Engineer: The target is a STAS domain-containing protein from Micromonosporaceae: MTTRELRRVALDGELTIMTAAESKERLLTALPGSGGLRVDLAGVEEIDTAGLQVLLLTRREAESMSLPFELTAPAPGVAAVLALAGLTTAEEQ

The starting binder is a nanobody, numbered sequentially along its chain: QVQLQESGGGLVQAGGSLRLSCAASGITGDVQKTAWYRQTPGKQRERIAIIYSEDYISYVDSVKGRFTISRDDAKNTMYLQMNSLIPEDTAVYYCNLRTRDGKRYEDFWGRGTQVTVSS

The two are predicted to dock like this:
Amino acid sequence: MTTRELRRVALDGELTIMTAAESKERLLTALPGSGGLRVDLAGVEEIDTAGLQVLLLTRREAESMSLPFELTAPAPGVAAVLALAGLTTAEEQ
Amino acid sequence: QVQLQESGGGLVQAGGSLRLSCAASGITGDVQKTAWYRQTPGKQRERIAIIYSEDYISYVDSVKGRFTISRDDAKNTMYLQMNSLIPEDTAVYYCNLRTRDGKRYEDFWGRGTQVTVSS
């Protein structure tokens, strides 16, 4: 068995009720056949509760598939919201 | 500077096909997404097709199954194949490219190409 690589998905703009359906589709369709998911948040300027639920749902799906789920590079305001929701970020060197 | 040039627009009878091209030059940084938009007079510009950097492709319902977005990375060119055209597809079509350099995002737009579908 070959180990598959983490699949990177870069989100940008808003991750909110207005964009949640498309963001959810992108994240969930990236999981099958991957070695896990790395969500790049550097371009995310705004997040609301719907956006948080998309990330939490995606983490749950990745966990059910025994795949890693990483969030990277959130802006400070987004990082604070993620922390309150119990979502850890992978800030690598 | 990034420049986008659309071509392939024109007049076509209903039921016909057109292929739009968008040639990009001067790209710096990473391309995050590329898209086609269209606009009719008096209405907001509508995104009709997009390719994200992870190769996810999305279409609005009104063009799904009739239009196909694609790209040729070797030529830095994006395409929109438009089949089964109807008069409601009449619009100015714009290509859009978003780049990222570090934390900075920029959108670039072409000048647009007119597509007119006659009945």

Where does it sit?

Analyst: On a highly charged patch of the target: helix residues Glu22, Glu25, Arg26 and Thr29, strand residues Arg8, Val9, Ala10, Asp12 and Asp40, and loop residues Ala42, Gly43 and Glu45. Every structure and change in binding here is computed, not measured. Each round mutates the template, meaning the best binder so far.

Engineer: The first round puts tyrosine in place of Lys33 in CDR1, aspartate in place of Glu54 in CDR2 and tyrosine in place of Arg100 in CDR3. The originals form salt bridges with target Asp12, Arg26 and Asp40, respectively. Is binding left intact?

Analyst: No, it is predicted to suffer badly, with no reliable pose. Lost charge pairing is a plausible cause, but the mutations can't be judged separately.

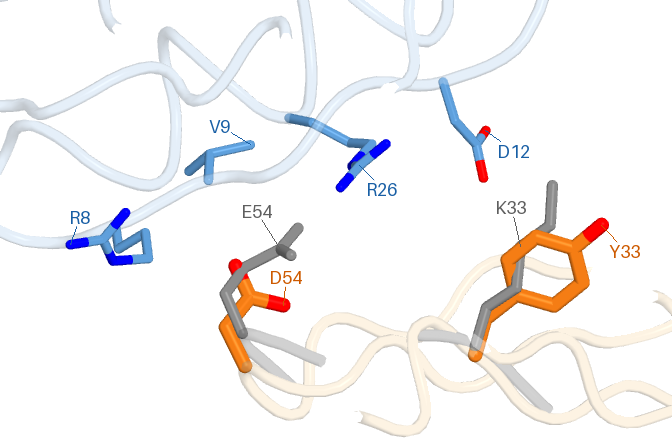
Aspartate for Glu54 and tyrosine for Lys33, overlaid on the earlier pose near target Val9, Asp12 and Arg26, with old side chains gray, new ones orange and target residues blue. Only one of the repeated predictions is pictured each time, with dashes for its possible hydrogen bonds; the description keeps to bonds found in a majority of the models.

Engineer: Take lysine in place of Arg100, the partner of target Asp40. Stronger or weaker than the template?

Analyst: Much weaker in the prediction, and no clear pose emerges. Lysine keeps the charge, so arginine's reach and forked hydrogen-bonding tip probably matter.

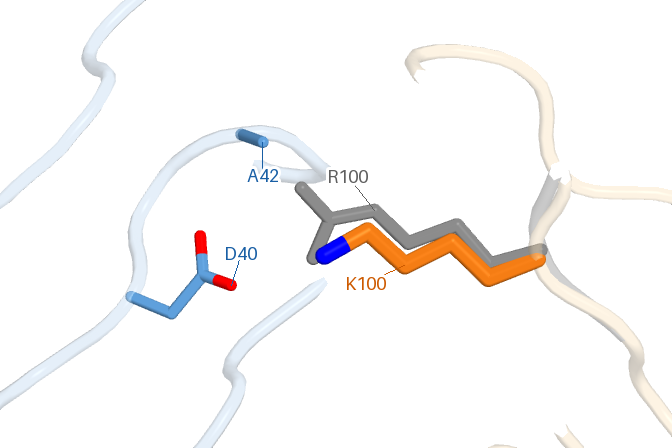
Lysine for Arg100, overlaid near target Asp40 and Ala42.

Engineer: Suppose we introduce arginine in place of Lys33, phenylalanine in place of Tyr56 and asparagine in place of Ser58. Lys33 pairs with target Asp12. In CDR2, Tyr56 hydrogen-bonds to Glu25 and lies against the helix, while Ser58 grazes Glu22. What happens?

Analyst: Binding would probably weaken sharply. The variant has no dependable placement, so contacts can't show which mutation is responsible.

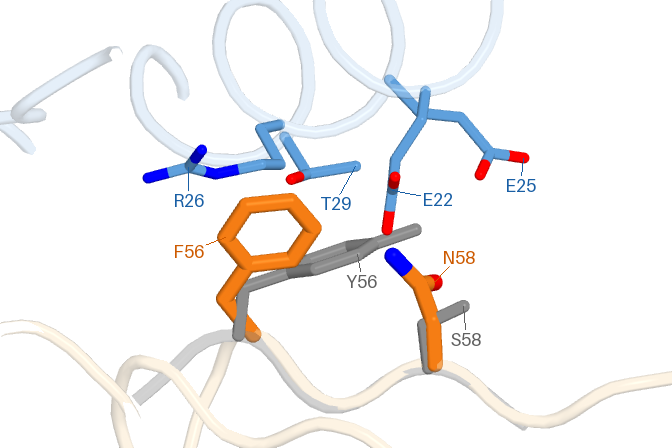
Phenylalanine for Tyr56 and asparagine for Ser58, overlaid near target Glu22, Glu25, Arg26 and Thr29.

Engineer: Glu54 rests against target Val9 and pairs with Arg26. Does tyrosine in its place enhance affinity?

Analyst: No, predicted affinity is greatly diminished, and the pose is uncertain. A bulky neutral ring presumably can't replace the carboxylate facing Arg26.

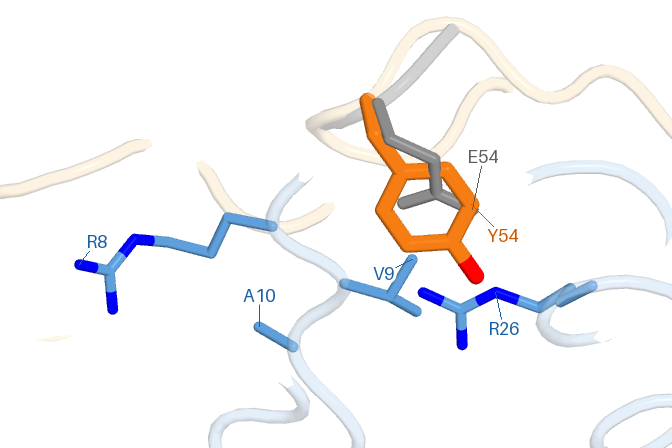
Tyrosine for Glu54, overlaid near target Val9 and Arg26.

Engineer: Tyr56 covers target Glu25, Arg26 and Thr29. Does binding survive leucine in its place?

Analyst: No, modelled binding is severely impaired, without a trustworthy pose. Branched leucine may fit those long helix side chains less well than a flat ring.

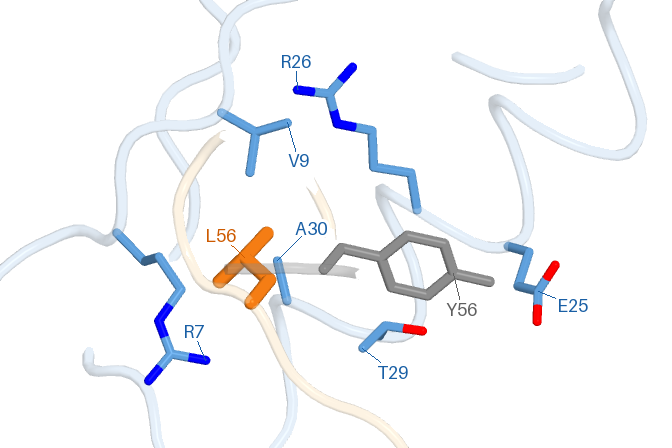
Leucine for Tyr56, with target Glu25, Arg26 and Thr29.

Engineer: Arg98 in CDR3 forms a salt bridge with target Asp12. With glutamate in its place, is the binder stronger or weaker?

Analyst: Far weaker, as computed, and it finds no convincing position. Reversing the charge likely turns attraction to Asp12 into repulsion.

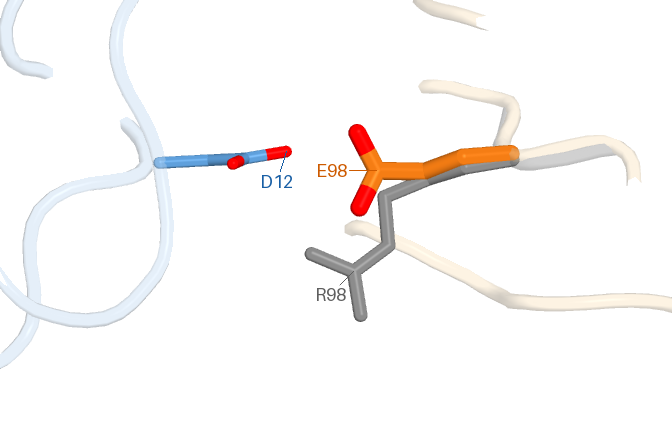
Glutamate for Arg98, overlaid near target Asp12.

Engineer: Suppose phenylalanine goes in place of both Tyr56 and Tyr105, and lysine in place of Arg104. Tyr56 hydrogen-bonds to target Glu25. In CDR3, Tyr105 touches Asp12 and Gly43 and hydrogen-bonds to the Gly43 backbone, while Arg104 makes no lasting contact. What then?

Analyst: Binding would likely improve, and this becomes the template. Phe56 still covers target Glu25, Arg26 and Thr29, Phe105 settles against Ala42 and Gly43, and Lys104 stays clear. Both hydroxyl hydrogen bonds are gone, so ring packing seems sufficient, though no single mutation can take the credit.

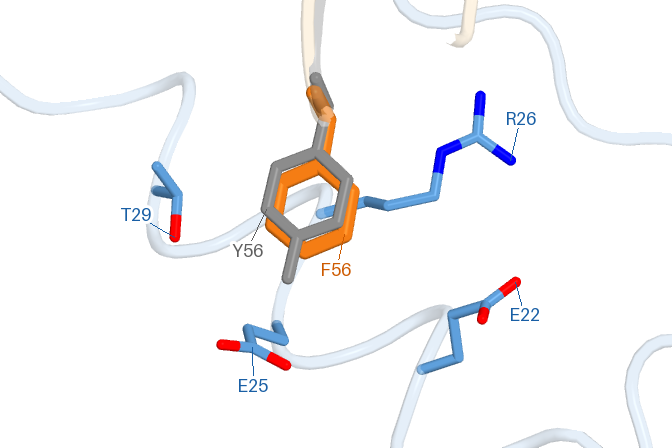
Phenylalanine for Tyr56, with target Glu22, Glu25, Arg26 and Thr29.

Engineer: On this template, does tyrosine in place of Glu54, still beside target Val9 and Arg26, enhance affinity?

Analyst: No, expected affinity again falls steeply, with no settled pose. The salt bridge to Arg26 appears important in both backgrounds.

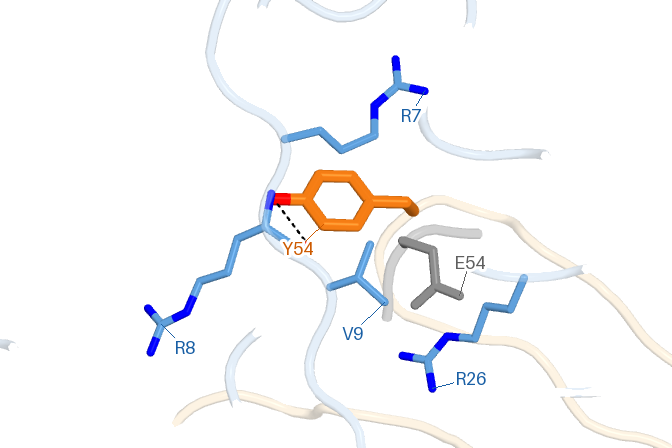
Tyrosine for Glu54, with target Arg8, Val9 and Arg26.

Engineer: Next come phenylalanine in place of Tyr52 in CDR2, alanine in place of Ser58 and asparagine in place of Phe105. Tyr52 lies against target Glu22 and Arg26, both it and Ser58 now hydrogen-bond to Glu22, and Phe105 touches Ala42 and Gly43. Does binding hold?

Analyst: No, it is predicted to be heavily impaired, and no pose is credible. Losing the hydroxyls at Glu22, the ring at the loop, or both could explain it.

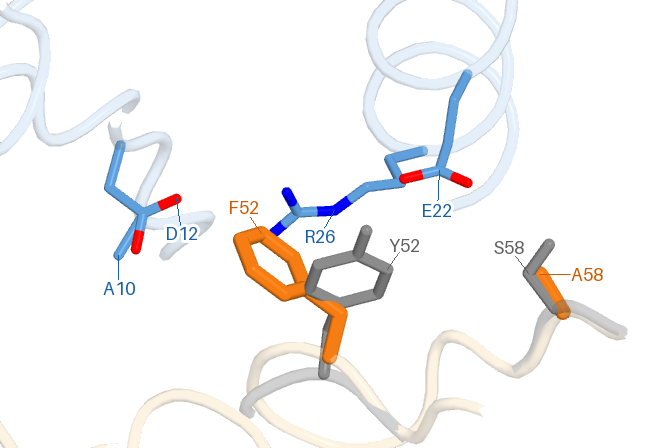
Phenylalanine for Tyr52 and alanine for Ser58, overlaid near target Glu22 and Arg26.

Engineer: Is tyrosine in place of Phe56, which lies on target Glu25, Arg26 and Thr29, stronger or weaker?

Analyst: Neither, it is predicted to be about on par, so Phe56 stays. The hydrogen bond to Glu25 returns but apparently adds little. That suggests the earlier gain comes from binder position 104, 105 or both.

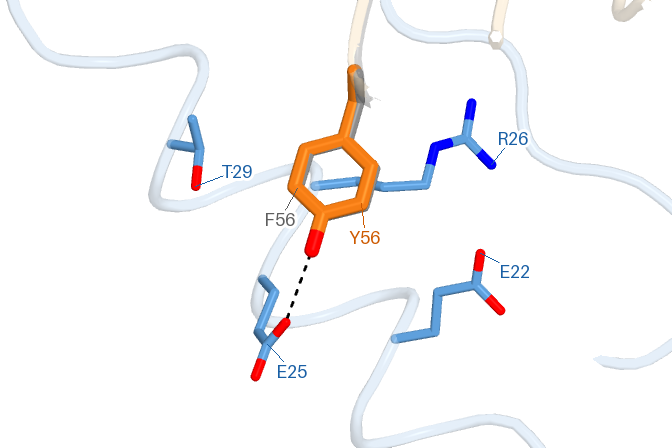
Tyrosine for Phe56, with target Glu22, Glu25, Arg26 and Thr29.

Engineer: Suppose threonine goes in place of Glu54, the neighbor of target Val9 and Arg26. What happens?

Analyst: Binding would probably weaken a great deal, and the placement is unresolved. Small threonine fails as large tyrosine does, which points to the missing charge more than to bulk.

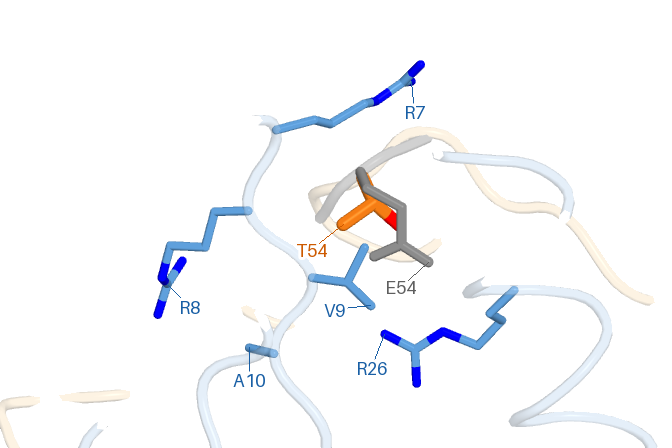
Threonine for Glu54, overlaid near target Val9 and Arg26.

Engineer: Asp55 in CDR2 has no consistent contact with the target. Does glycine in its place enhance affinity?

Analyst: Yes, predicted affinity is greatly enhanced, and Gly55 joins the template. It makes no steady contact either, so contacts don't explain the gain. Glycine may ease the loop's turn, or removing a negative charge may help near an acid-rich surface.

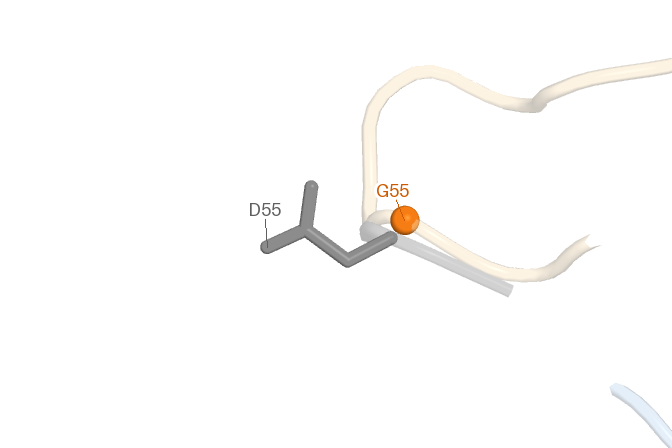
Glycine for Asp55, with no target residue close enough to draw.

Engineer: Phe56 now rests on target Glu25 and Arg26. Does tryptophan in its place leave binding intact?

Analyst: No, it impairs predicted binding. Trp56 also reaches target Glu22 and Thr29, but the binder's Ser58 loses its hydrogen bond to Glu22. The larger ring may crowd that pairing.

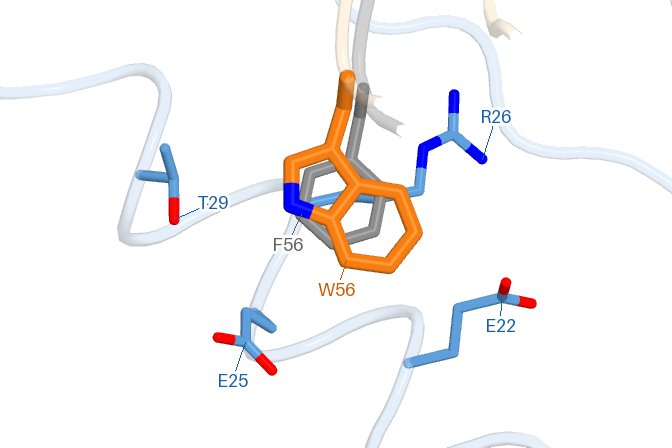
Tryptophan for Phe56, with target Glu22, Glu25, Arg26 and Thr29.

Engineer: Consider phenylalanine in place of Tyr52, valine in place of Ser58 and leucine in place of Phe105. Tyr52 and Ser58 hydrogen-bond to target Glu22, and Phe105 meets Ala42 and Gly43. Stronger or weaker?

Analyst: Much weaker, by prediction. Phe52 still lies against target Glu22 and Arg26, Val58 only brushes Glu22, Leu105 touches Asp12 and Gly43, and the binder's Arg100 gains contact with Ala42. Glu22 loses its hydroxyl partners, a likely cost, though leucine may contribute too.

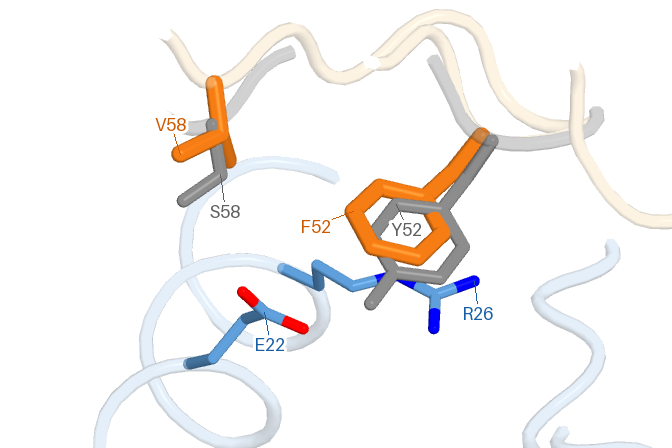
Phenylalanine for Tyr52 and valine for Ser58, with target Glu22 and Arg26.

Engineer: Suppose arginine goes in place of Tyr52, which hydrogen-bonds to target Glu22 and leans on Arg26. What follows?

Analyst: Binding would probably drop sharply. Arg52 forms salt bridges with target Asp12 and Glu22, and the binder's Ser53 and Arg100 pick up the Ala10 backbone and Ala42, respectively. However, Arg52 sits against the positive Arg26, and the binder's Ser58 and framework Arg47 lose their bonds to Glu22. Repulsion and that disruption seem to outweigh the gains.

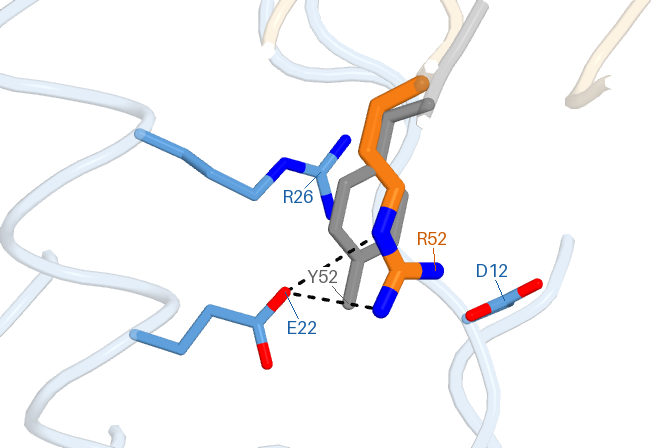
Arginine for Tyr52, with target Asp12, Glu22 and Arg26.

Engineer: Does valine in place of Tyr52, between target Glu22 and Arg26, enhance affinity?

Analyst: No, computed affinity is far lower, with no well-defined pose. Valine is probably too short to span those residues, and it has no hydroxyl.

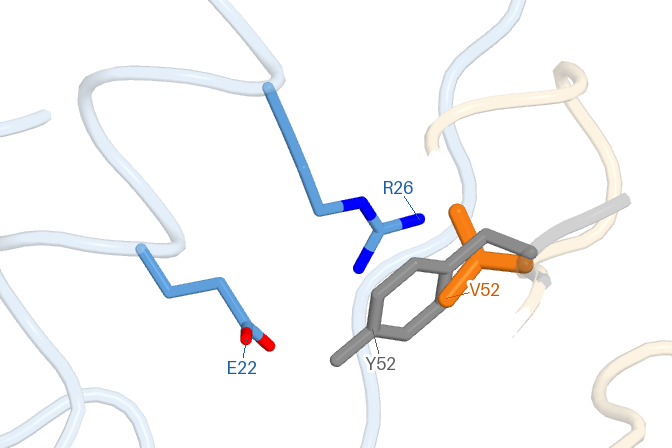
Valine for Tyr52, overlaid near target Glu22 and Arg26.

Engineer: Take serine in place of Tyr52, leucine in place of Phe56 and tyrosine in place of Ser58. Together the originals contact target Glu22, Glu25 and Arg26. Is binding preserved?

Analyst: No, a large loss is predicted, and the pose is unreliable. A ring at 58 apparently doesn't make up for those removed, though individual effects are unknown.

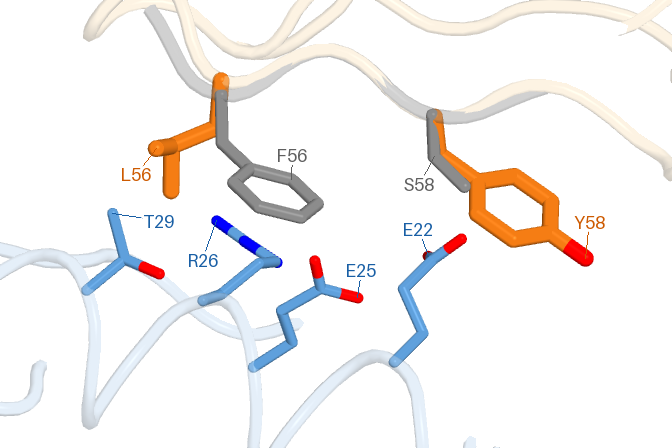
Leucine for Phe56 and tyrosine for Ser58, overlaid near target Glu22, Glu25, Arg26 and Thr29.

Engineer: What about aspartate in place of Tyr52 and glutamine in place of both Phe56 and Phe105? The CDR2 rings lie on the target's helix, and Phe105 on Ala42 and Gly43. Stronger or weaker?

Analyst: Far weaker in the model, with no firm placement. Aromatic packing would be lost and Asp52 could repel target Glu22, but these effects can't be separated.

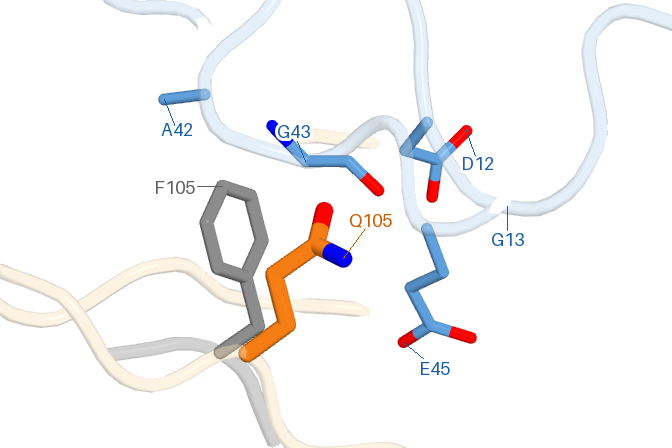
Glutamine for Phe105, overlaid near target Asp12, Ala42 and Gly43.

Engineer: Which design comes out best overall?

Analyst: The one carrying Gly55, Phe56, Lys104 and Phe105. It is predicted to bind far better than the starting binder, with moderate confidence in its interface.

Its sequence is: QVQLQESGGGLVQAGGSLRLSCAASGITGDVQKTAWYRQTPGKQRERIAIIYSEGFISYVDSVKGRFTISRDDAKNTMYLQMNSLIPEDTAVYYCNLRTRDGKKFEDFWGRGTQVTVSS

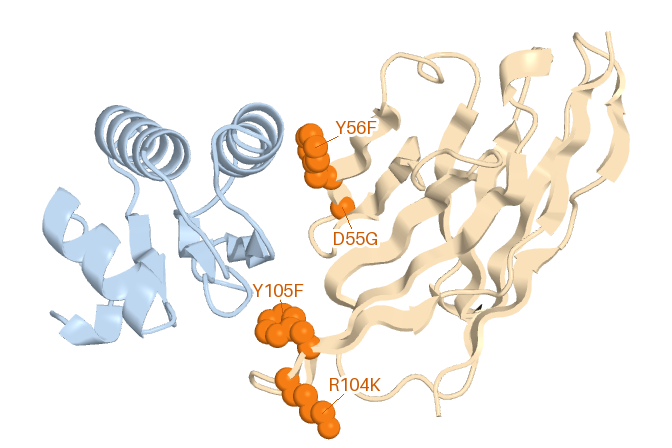
The whole final complex, target pale blue and binder pale orange, with side chains that differ from the start as orange spheres.

Engineer: So what does this target want from a binder?

Analyst: The predictions favor matched charges around a few aromatic rings. Keep the binder's Arg98 on target Asp12, Glu54 on Arg26, and Arg100 on Asp40, despite the positive Arg8 nearby. Lys33 also pairs with Asp12 and Arg47 with Glu22, though neither is tested alone.

On the helix, the predictions favor Tyr52 and Ser58 offering hydroxyls to target Glu22, with phenylalanine or tyrosine at 56. Phe105 appears to suit the target's Ala42 and Gly43, and glycine is preferred to aspartate at 55, just outside the contacts.

They argue against lysine at 100, an acid at 98, neutral replacements at 54, arginine or valine at 52, and leucine or tryptophan at 56. Extra contacts seem to be a poor trade when they disturb the bonds around target Glu22.